# Fitting a minibinder to a U-box domain

How can one small protein cover a surface that is oily in some places and charged in others? The target, a U-box domain-containing protein from Emiliania huxleyi, poses this problem with a site made largely of loops, where prolines, a tryptophan and aliphatic side chains lie beside a stretch rich in acidic residues. A partner has to shield the nonpolar groups from water without stranding the polar ones.

The target sequence, which may be one domain of the protein, is: MAVAKRPPSVEEEEPPADFVCPITTEVMSDPVMAADGQSYERMAIERWLATKSTSPLTGEELEFTRLFPNHTLRRVIRQWQETARS

The starting design, a minibinder of 94 residues, is: NYMEIKERDGRIIVRMNGRELIFPYEIKDGKVTLQFIENGEIKFEAIGKSAEEVAPQLFLFFRKLVKNKRDFRNAREAFREVKAILEEKVKEAQ

Computed backbone of the complex, before any changes:
């Protein structure tokens, strides 16, 4: 179990790139994986798919529009946020 | 790291981390085209019906351009500013 409790000041806490939604450019709170194998903020990719059927990152048609919750990513993002907020 | 972004004559110019990045764009016939030119060559091109459709591809480009983590903050900000300029130009063209 990690023992570090108090992270440094907020100015040192740039999020890992993998935690940031390519559509919103903000840290994801509800990451879901699309058919292109990439994770996005659920609301952002749902809005994208309401009018488009293409990958936001490649511009190519997605094989399907179903989205899969990325529970592991959500957990590691939240853990990072808790240490960053202190 | 200092960043400056300007639009001039169909080009969005970003200066950051000692580099100058040039993004020619065109808005015509309901199509938005954005390119990145380096050393006289087109290194990527994104085409869509709106700035929103082009933006994720631009974000991926900025993410790839910044290979180390300390520059990611500047890359995110540069992306947001380029996107905002493109959005404004699309709106002006309507």
């Amino acid at each position: 179990m990690a023992v570090a409790k108090r992270p440094p000041s907020v100015e040192e806490e740039e999020p890992p790139a993998d935690f940031v939604c390519p559509i919103t450019t903000e840290v994801m709170s509800d990451p879901v994986m699309a058919a292109d194998g990439q994770s996005y903020e659920r609301m952002a990719i749902e809005r994208w798919l309401a009018t488009k059927s293409t990958s936001p990152l490649t511009g190519e048609e997605l094989e399907f529009t179903r989205l899969f919750p990325n529970h592991t990513l959500r957990r590691v993002i939240r853990q990072w946020q808790e240490t960053a907020r202190s | 790291n200092y960043m400056e972004i300007k639009e001039r004559d169909g080009r969005i110019i970003v200066r950051m981390n000692g580099r100058e990045l040039i993004f020619p764009y065109e808005i015509k016939d309901g199509k938005v085209t954005l390119q990145f030119i380096e050393n006289g060559e087109i290194k990527f091109e994104a085409i869509g019906k709106s700035a929103e459709e082009v933006a994720p591809q631009l974000f991926l480009f900025f993410r790839k351009l910044v290979k180390n983590k300390r520059d990611f903050r500047n890359a995110r900000e540069a992306f947001r500013e380029v996107k905002a300029i493109l959005e404004e130009k699309v709106k002006e063209a309507q």

Nothing here is measured, as both the structures and the outcomes are computed predictions.

The binder meets the target with two helices. Each variant is made from the best design so far, called the parent, and is compared with it.

## The first helix and its neighbors

Binder Pro56, in the first helix, rests against target Trp48 and the target's own Pro56. Does p.Pro56Ile hurt or help binding?

It hurts predicted binding badly, so proline stays. The variant has no reliable placement on the target, which leaves no new contacts to read. The compact proline ring may fit between the two target rings in a way that branched isoleucine cannot.

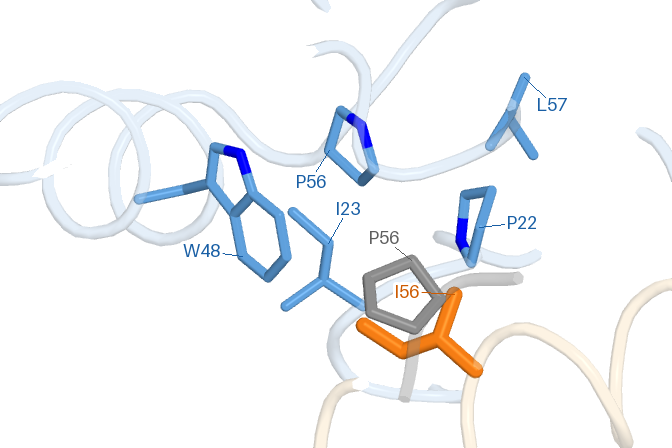
The p.Pro56Ile site, with the old side chain in gray, the new one in orange and target residues, including Trp48 and Pro56, in blue. Only one of the repeated predictions is pictured each time, with dashes for its possible hydrogen bonds; the text goes by what most predictions agree on, which may be fewer bonds.

Binder Phe59, in the first helix, lies against target Val20, Pro22 and Thr25, while binder Phe79 reaches Thr25 from the second helix. Does a variant with p.Phe59Leu and p.Phe79Tyr bind less or more avidly than the parent?

Far less avidly, the prediction says, and both mutations are dropped. No dependable complex emerges. Leucine may cover the nonpolar patch less fully, or the tyrosine hydroxyl may be hard to accommodate, but the two effects cannot be separated.

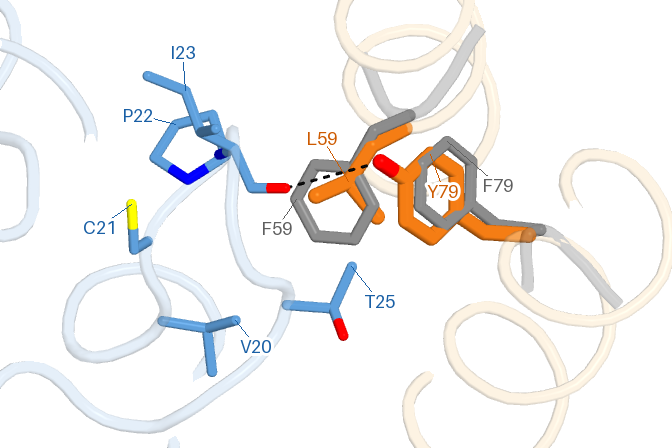
The mutations p.Phe59Leu and p.Phe79Tyr, with target Val20, Pro22 and Thr25.

In the first helix, binder Glu53 leans on target Trp48 and Lys52, and binder Gln57 grazes the target loop from Pro56 to Gly59. How is binding affected by p.Glu53Arg together with p.Gln57Tyr?

Very negatively in the prediction, and the parent stands. The variant's position on the target is uncertain. Arginine could be repelled by Lys52 and tyrosine could crowd the loop, so this pair alone does not tell us which is responsible.

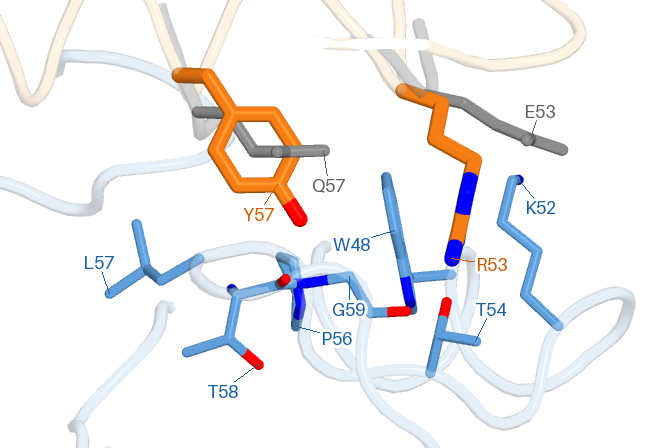
The p.Glu53Arg and p.Gln57Tyr variant laid onto the parent's pose, with target Trp48, Lys52 and Pro56 to Gly59.

Binder Glu52, also in the first helix, only brushes target Trp48. Does the binder bind better with p.Glu52Arg?

No, it is predicted to bind worse, and glutamate is kept. With no trustworthy arrangement to inspect, we can only infer that a long, positive side chain is unwelcome so near target Lys52.

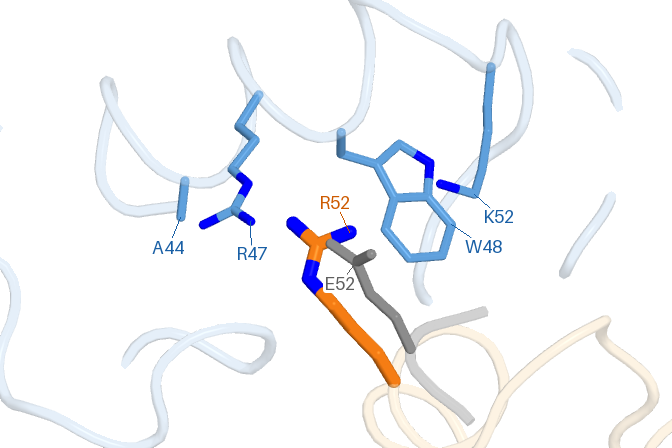
The mutation p.Glu52Arg, with target Arg47, Trp48 and Lys52.

## Facing target Trp48 and the Leu57 loop

Binder Gln57 makes its light contact with target Pro56, Leu57, Thr58 and Gly59. Does the nonpolar replacement p.Gln57Leu hurt or help?

It hurts computed binding severely and is set aside. The binder finds no convincing position. Although the loop carries nonpolar side chains, it also has polar backbone groups, which may suit an amide better than a branched hydrocarbon.

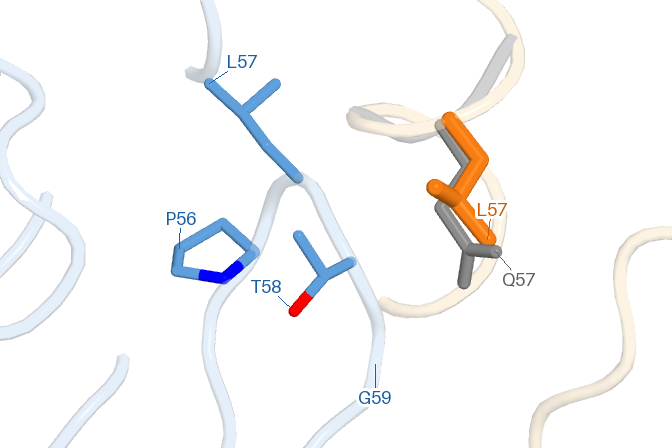
The p.Gln57Leu variant laid onto the parent's pose, with target Pro56 to Gly59.

The mutation p.Gln57Tyr, now by itself, puts an aromatic ring where glutamine skims that loop. Does this variant bind less or more avidly?

Far less avidly, as modelled, so glutamine remains. The complex is again poorly defined, perhaps because the rigid ring is too bulky here. Tyrosine alone is enough to produce a large loss, so the earlier pair says little about arginine at binder position 53.

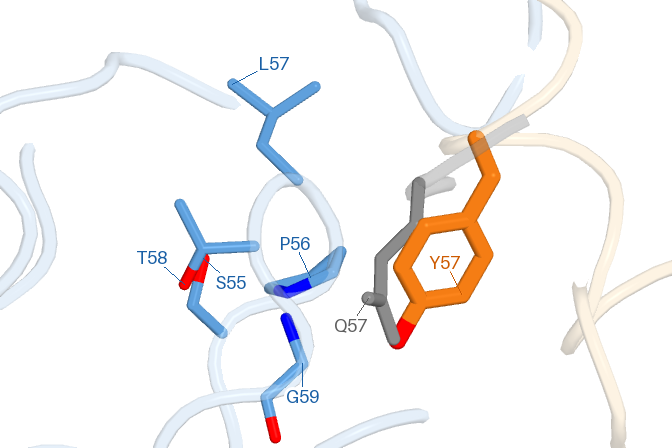
The mutation p.Gln57Tyr, with target Ser55 to Gly59.

A gentler mutation, p.Gln57Asn, keeps the amide beside the same loop and removes one methylene group. How is binding affected?

Negatively, by prediction, though less so than with leucine or tyrosine, and the parent is unchanged. There is no secure placement to examine, but the comparison suggests that both the polarity and the reach of glutamine matter.

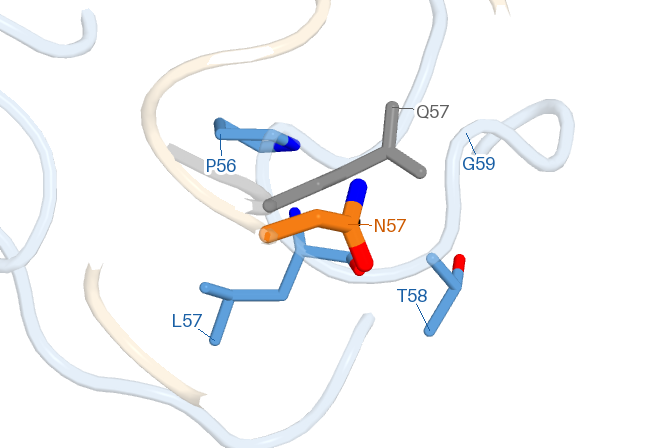
The mutation p.Gln57Asn, with target Pro56, Leu57, Thr58 and Gly59.

Binder Glu53 lies along target Trp48 and Lys52. Does the binder bind better with p.Glu53Val?

No, predicted binding is worse, and the mutation is discarded. Valine's contacts cannot be read with confidence. It is shorter and uncharged, so it plausibly gives up both reach toward the tryptophan and attraction to the lysine.

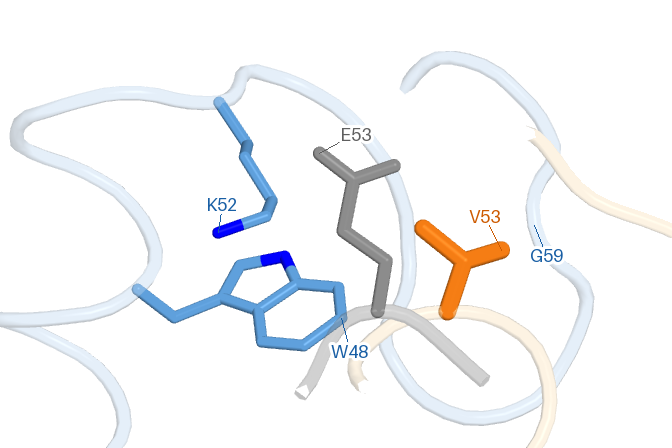
The mutation p.Glu53Val, with target Trp48 and Lys52.

## Around target Thr25 and Leu57

In the second helix, binder Asp71 has no lasting contact with the target, whereas binder Phe79 presses on target Thr25. Does combining p.Asp71Glu with p.Phe79Asn hurt or help?

It helps predicted binding greatly, and this variant becomes the parent. Glu71 likewise stays clear of the target, and Asn79 only just reaches Thr25, so these contacts do not explain the gain. A small polar residue may suit the threonine's surroundings better than a large ring, and glutamate generally favors helices more than aspartate does, but neither mutation can take the credit alone.

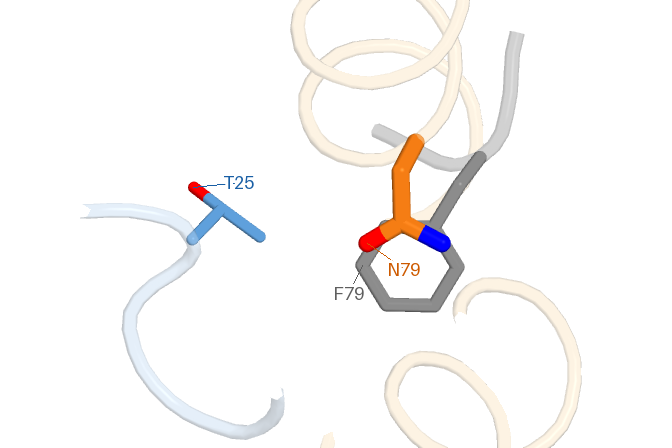
The mutation p.Phe79Asn, with target Thr25.

In the new parent, binder Gln57 lightly touches target Pro56 and Leu57. Does the p.Gln57Arg variant bind less or more avidly?

Less avidly in the computation, and it is not kept. Arginine does settle against Leu57, so closer contact does not guarantee a better design. Its bulk or charge may cost more than that contact returns.

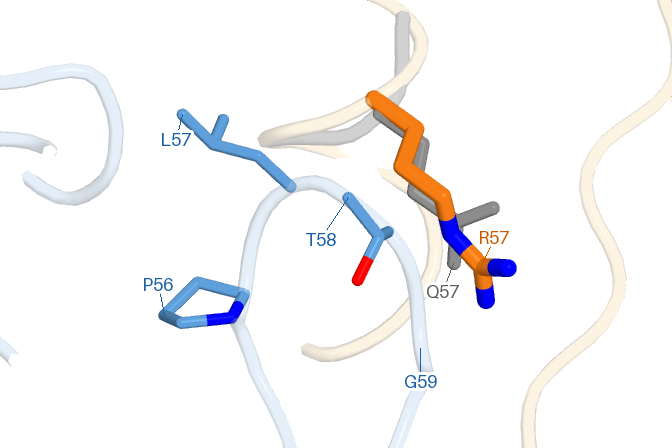
The mutation p.Gln57Arg, with target Pro56 to Gly59.

Binder Gln57 and Asn79 both make glancing contacts, the former with target Pro56 and Leu57 and the latter with target Thr25. How is binding affected by p.Gln57Glu with p.Asn79Ile?

Very negatively, according to the prediction, and the parent stays. Glu57 loses steady contact, while Ile79 sits against Thr25. Elsewhere, binder Glu52 meets target Ile23, binder Lys83 hydrogen-bonds to the Ile23 backbone, and binder Glu53 forms a salt bridge with target Lys52. However, binder Arg80 loses its hydrogen bonds to the backbone and side chain of Thr25. That loss may outweigh the gains, although it cannot be assigned to either mutation.

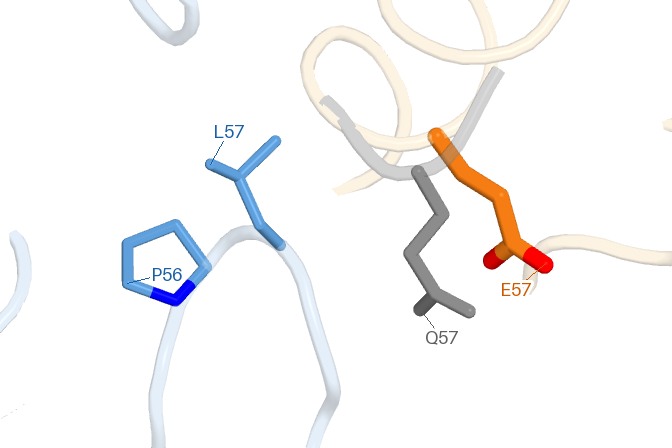
The mutation p.Gln57Glu, with target Pro56 and Leu57.

## The acidic stretch

Binder Lys69, in the second helix, rests on target Glu14, while binder Gln57 skirts target Pro56 and Leu57. Does the binder bind better with p.Gln57Arg and p.Lys69Ser together?

No, predicted binding is about the same, and neither is carried forward. Arg57 lies against target Leu57 and Thr58, and Ser69 still meets Glu14. Since p.Gln57Arg alone sets this parent back, serine appears to compensate, though its contact does not show how.

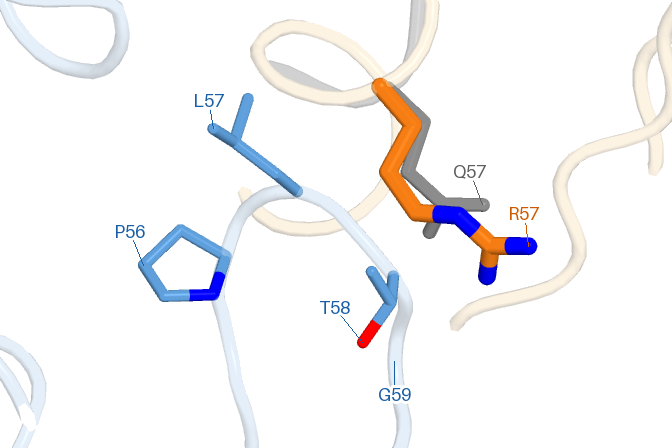
The p.Gln57Arg site in the paired variant, with target Pro56 to Gly59.

Binder Arg63, in the first helix, contacts target Ala17 and forms a salt bridge with target Asp18. Does p.Arg63Pro hurt or help?

It hurts modelled binding greatly, so arginine stays. No credible bound arrangement is found. Proline cannot make the salt bridge and, lacking a backbone amide hydrogen, may also distort the helix. The loss could therefore reflect shape as well as charge.

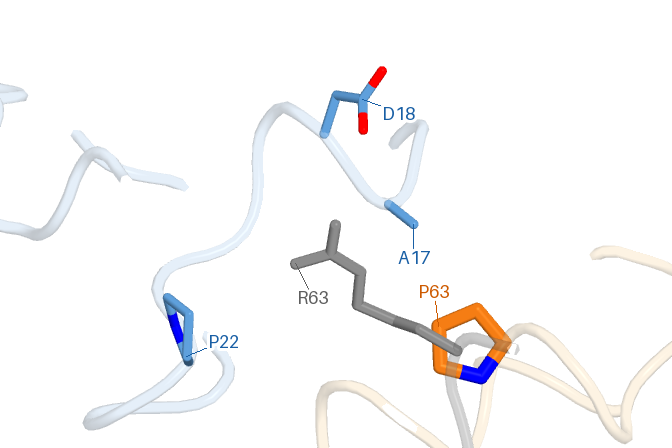
The mutation p.Arg63Pro, with target Ala17, Asp18 and Pro22.

The mutation p.Lys69Arg preserves the positive charge where the binder's lysine meets target Glu14. Does this variant bind less or more avidly?

More avidly, by prediction, and it becomes the parent. Arg69 keeps the Glu14 contact, extends to target Glu11 and Pro16, and hydrogen-bonds to the Glu11 backbone. With the charge unchanged, the likely advantage over lysine is the broad, flat guanidinium group, which offers more surface and more hydrogen-bond donors.

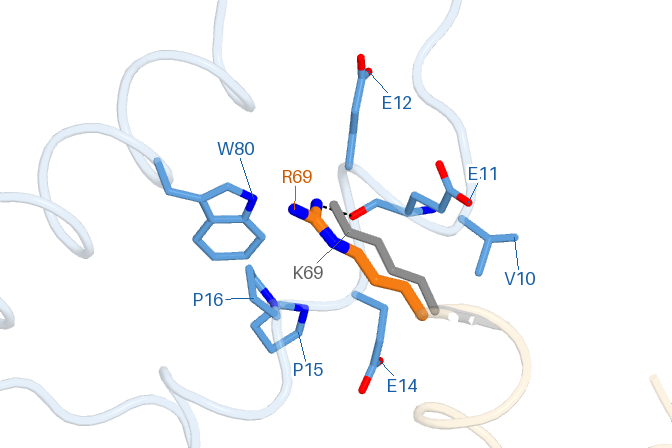
The mutation p.Lys69Arg, with target residues including Glu11, Glu14 and Pro16.

## Along the first helix

In this parent, binder Glu52 is in marginal contact with target Trp48 and Lys52. How is binding affected by p.Glu52Leu?

It isn't, really, as far as the prediction goes, and glutamate is retained. Leucine brushes the same residues just as lightly. The negative charge thus seems dispensable, which fits the idea that the earlier arginine suffers for adding a positive one.

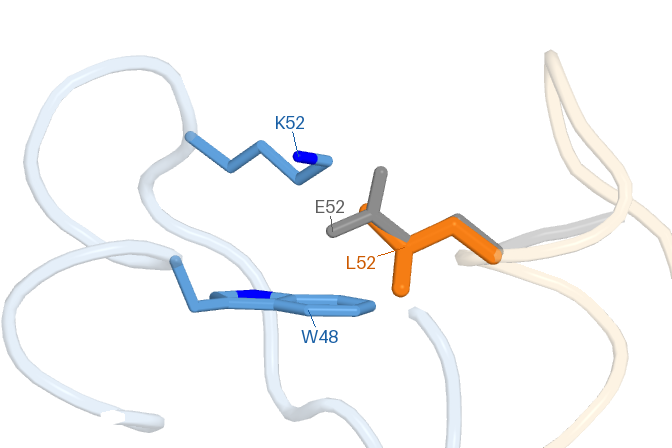
The mutation p.Glu52Leu, with target Trp48 and Lys52.

Binder Leu60 makes a nonpolar contact with target Leu57. Does the binder bind better with p.Leu60Gly, which removes the side chain altogether?

Yes, it is predicted to bind better, and the mutation is kept. Gly60 scarcely reaches Leu57, but binder Gln57 now forms a backbone-to-backbone hydrogen bond with target Pro56 and rests against target Thr58. Removing bulk probably lets the helix approach the loop more closely, enough to offset glycine's usual cost to helix stability.

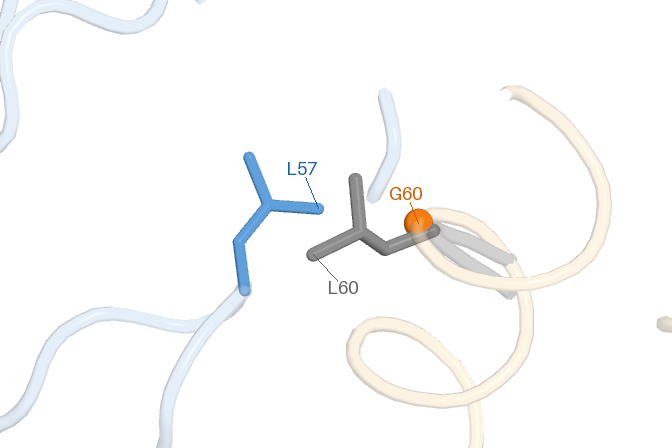
The mutation p.Leu60Gly, with target Leu57.

## The interface as a whole

The best design of the series carries p.Leu60Gly, p.Lys69Arg, p.Asp71Glu and p.Phe79Asn. It ranks far above the start, and its interface is predicted with confidence.

Its sequence is: NYMEIKERDGRIIVRMNGRELIFPYEIKDGKVTLQFIENGEIKFEAIGKSAEEVAPQLFGFFRKLVKNRREFRNAREANREVKAILEEKVKEAQ

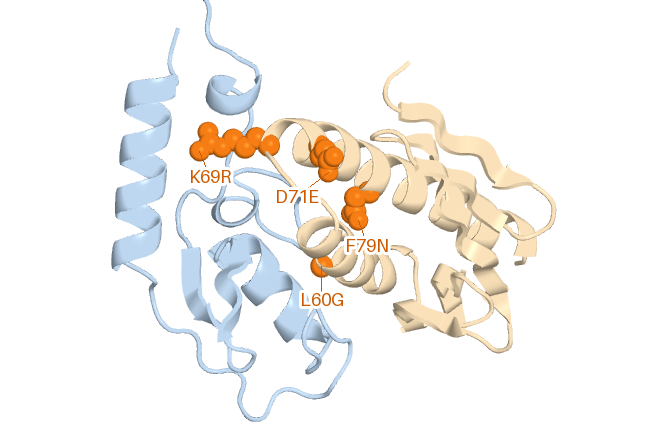
The whole complex, with the target in pale blue, the binder in pale orange and the side chains that differ from the start as orange spheres.

What does this target want from a binder? At the nonpolar center, the predictions favor a compact proline at binder position 56, against target Pro22, Trp48 and Pro56. Binder Phe59 covers target Val20 and Pro22, and binder Phe72 covers target Glu14, Ala17 and Val20, although neither ring is varied alone.

Around the acidic residues, the favored design uses arginines, several of which also bond to backbone. Binder Arg69 reaches the backbone of target Glu11, and binder Arg63 meets target Ala17 and hydrogen-bonds to target Gln38. Binder Arg76 pairs with target Glu14 and Glu26, binder Arg80 pairs with Glu26, and both hydrogen-bond to the backbone of target Thr25. Binder Arg73 lies on target Val10 and Glu14. The case for Arg73, Arg76 and Arg80 rests on modelled contacts, since none is mutated.

Near the target's Lys52 and Leu57, the predictions favor glutamate at binder position 53, glutamine at 57 and glycine at 60. They also favor asparagine at 79 when it comes with glutamate at 71. They argue against arginine at 52, valine at 53, isoleucine at 56, replacing the glutamine at 57 and proline at 63, and, less certainly, against large nonpolar side chains at 79.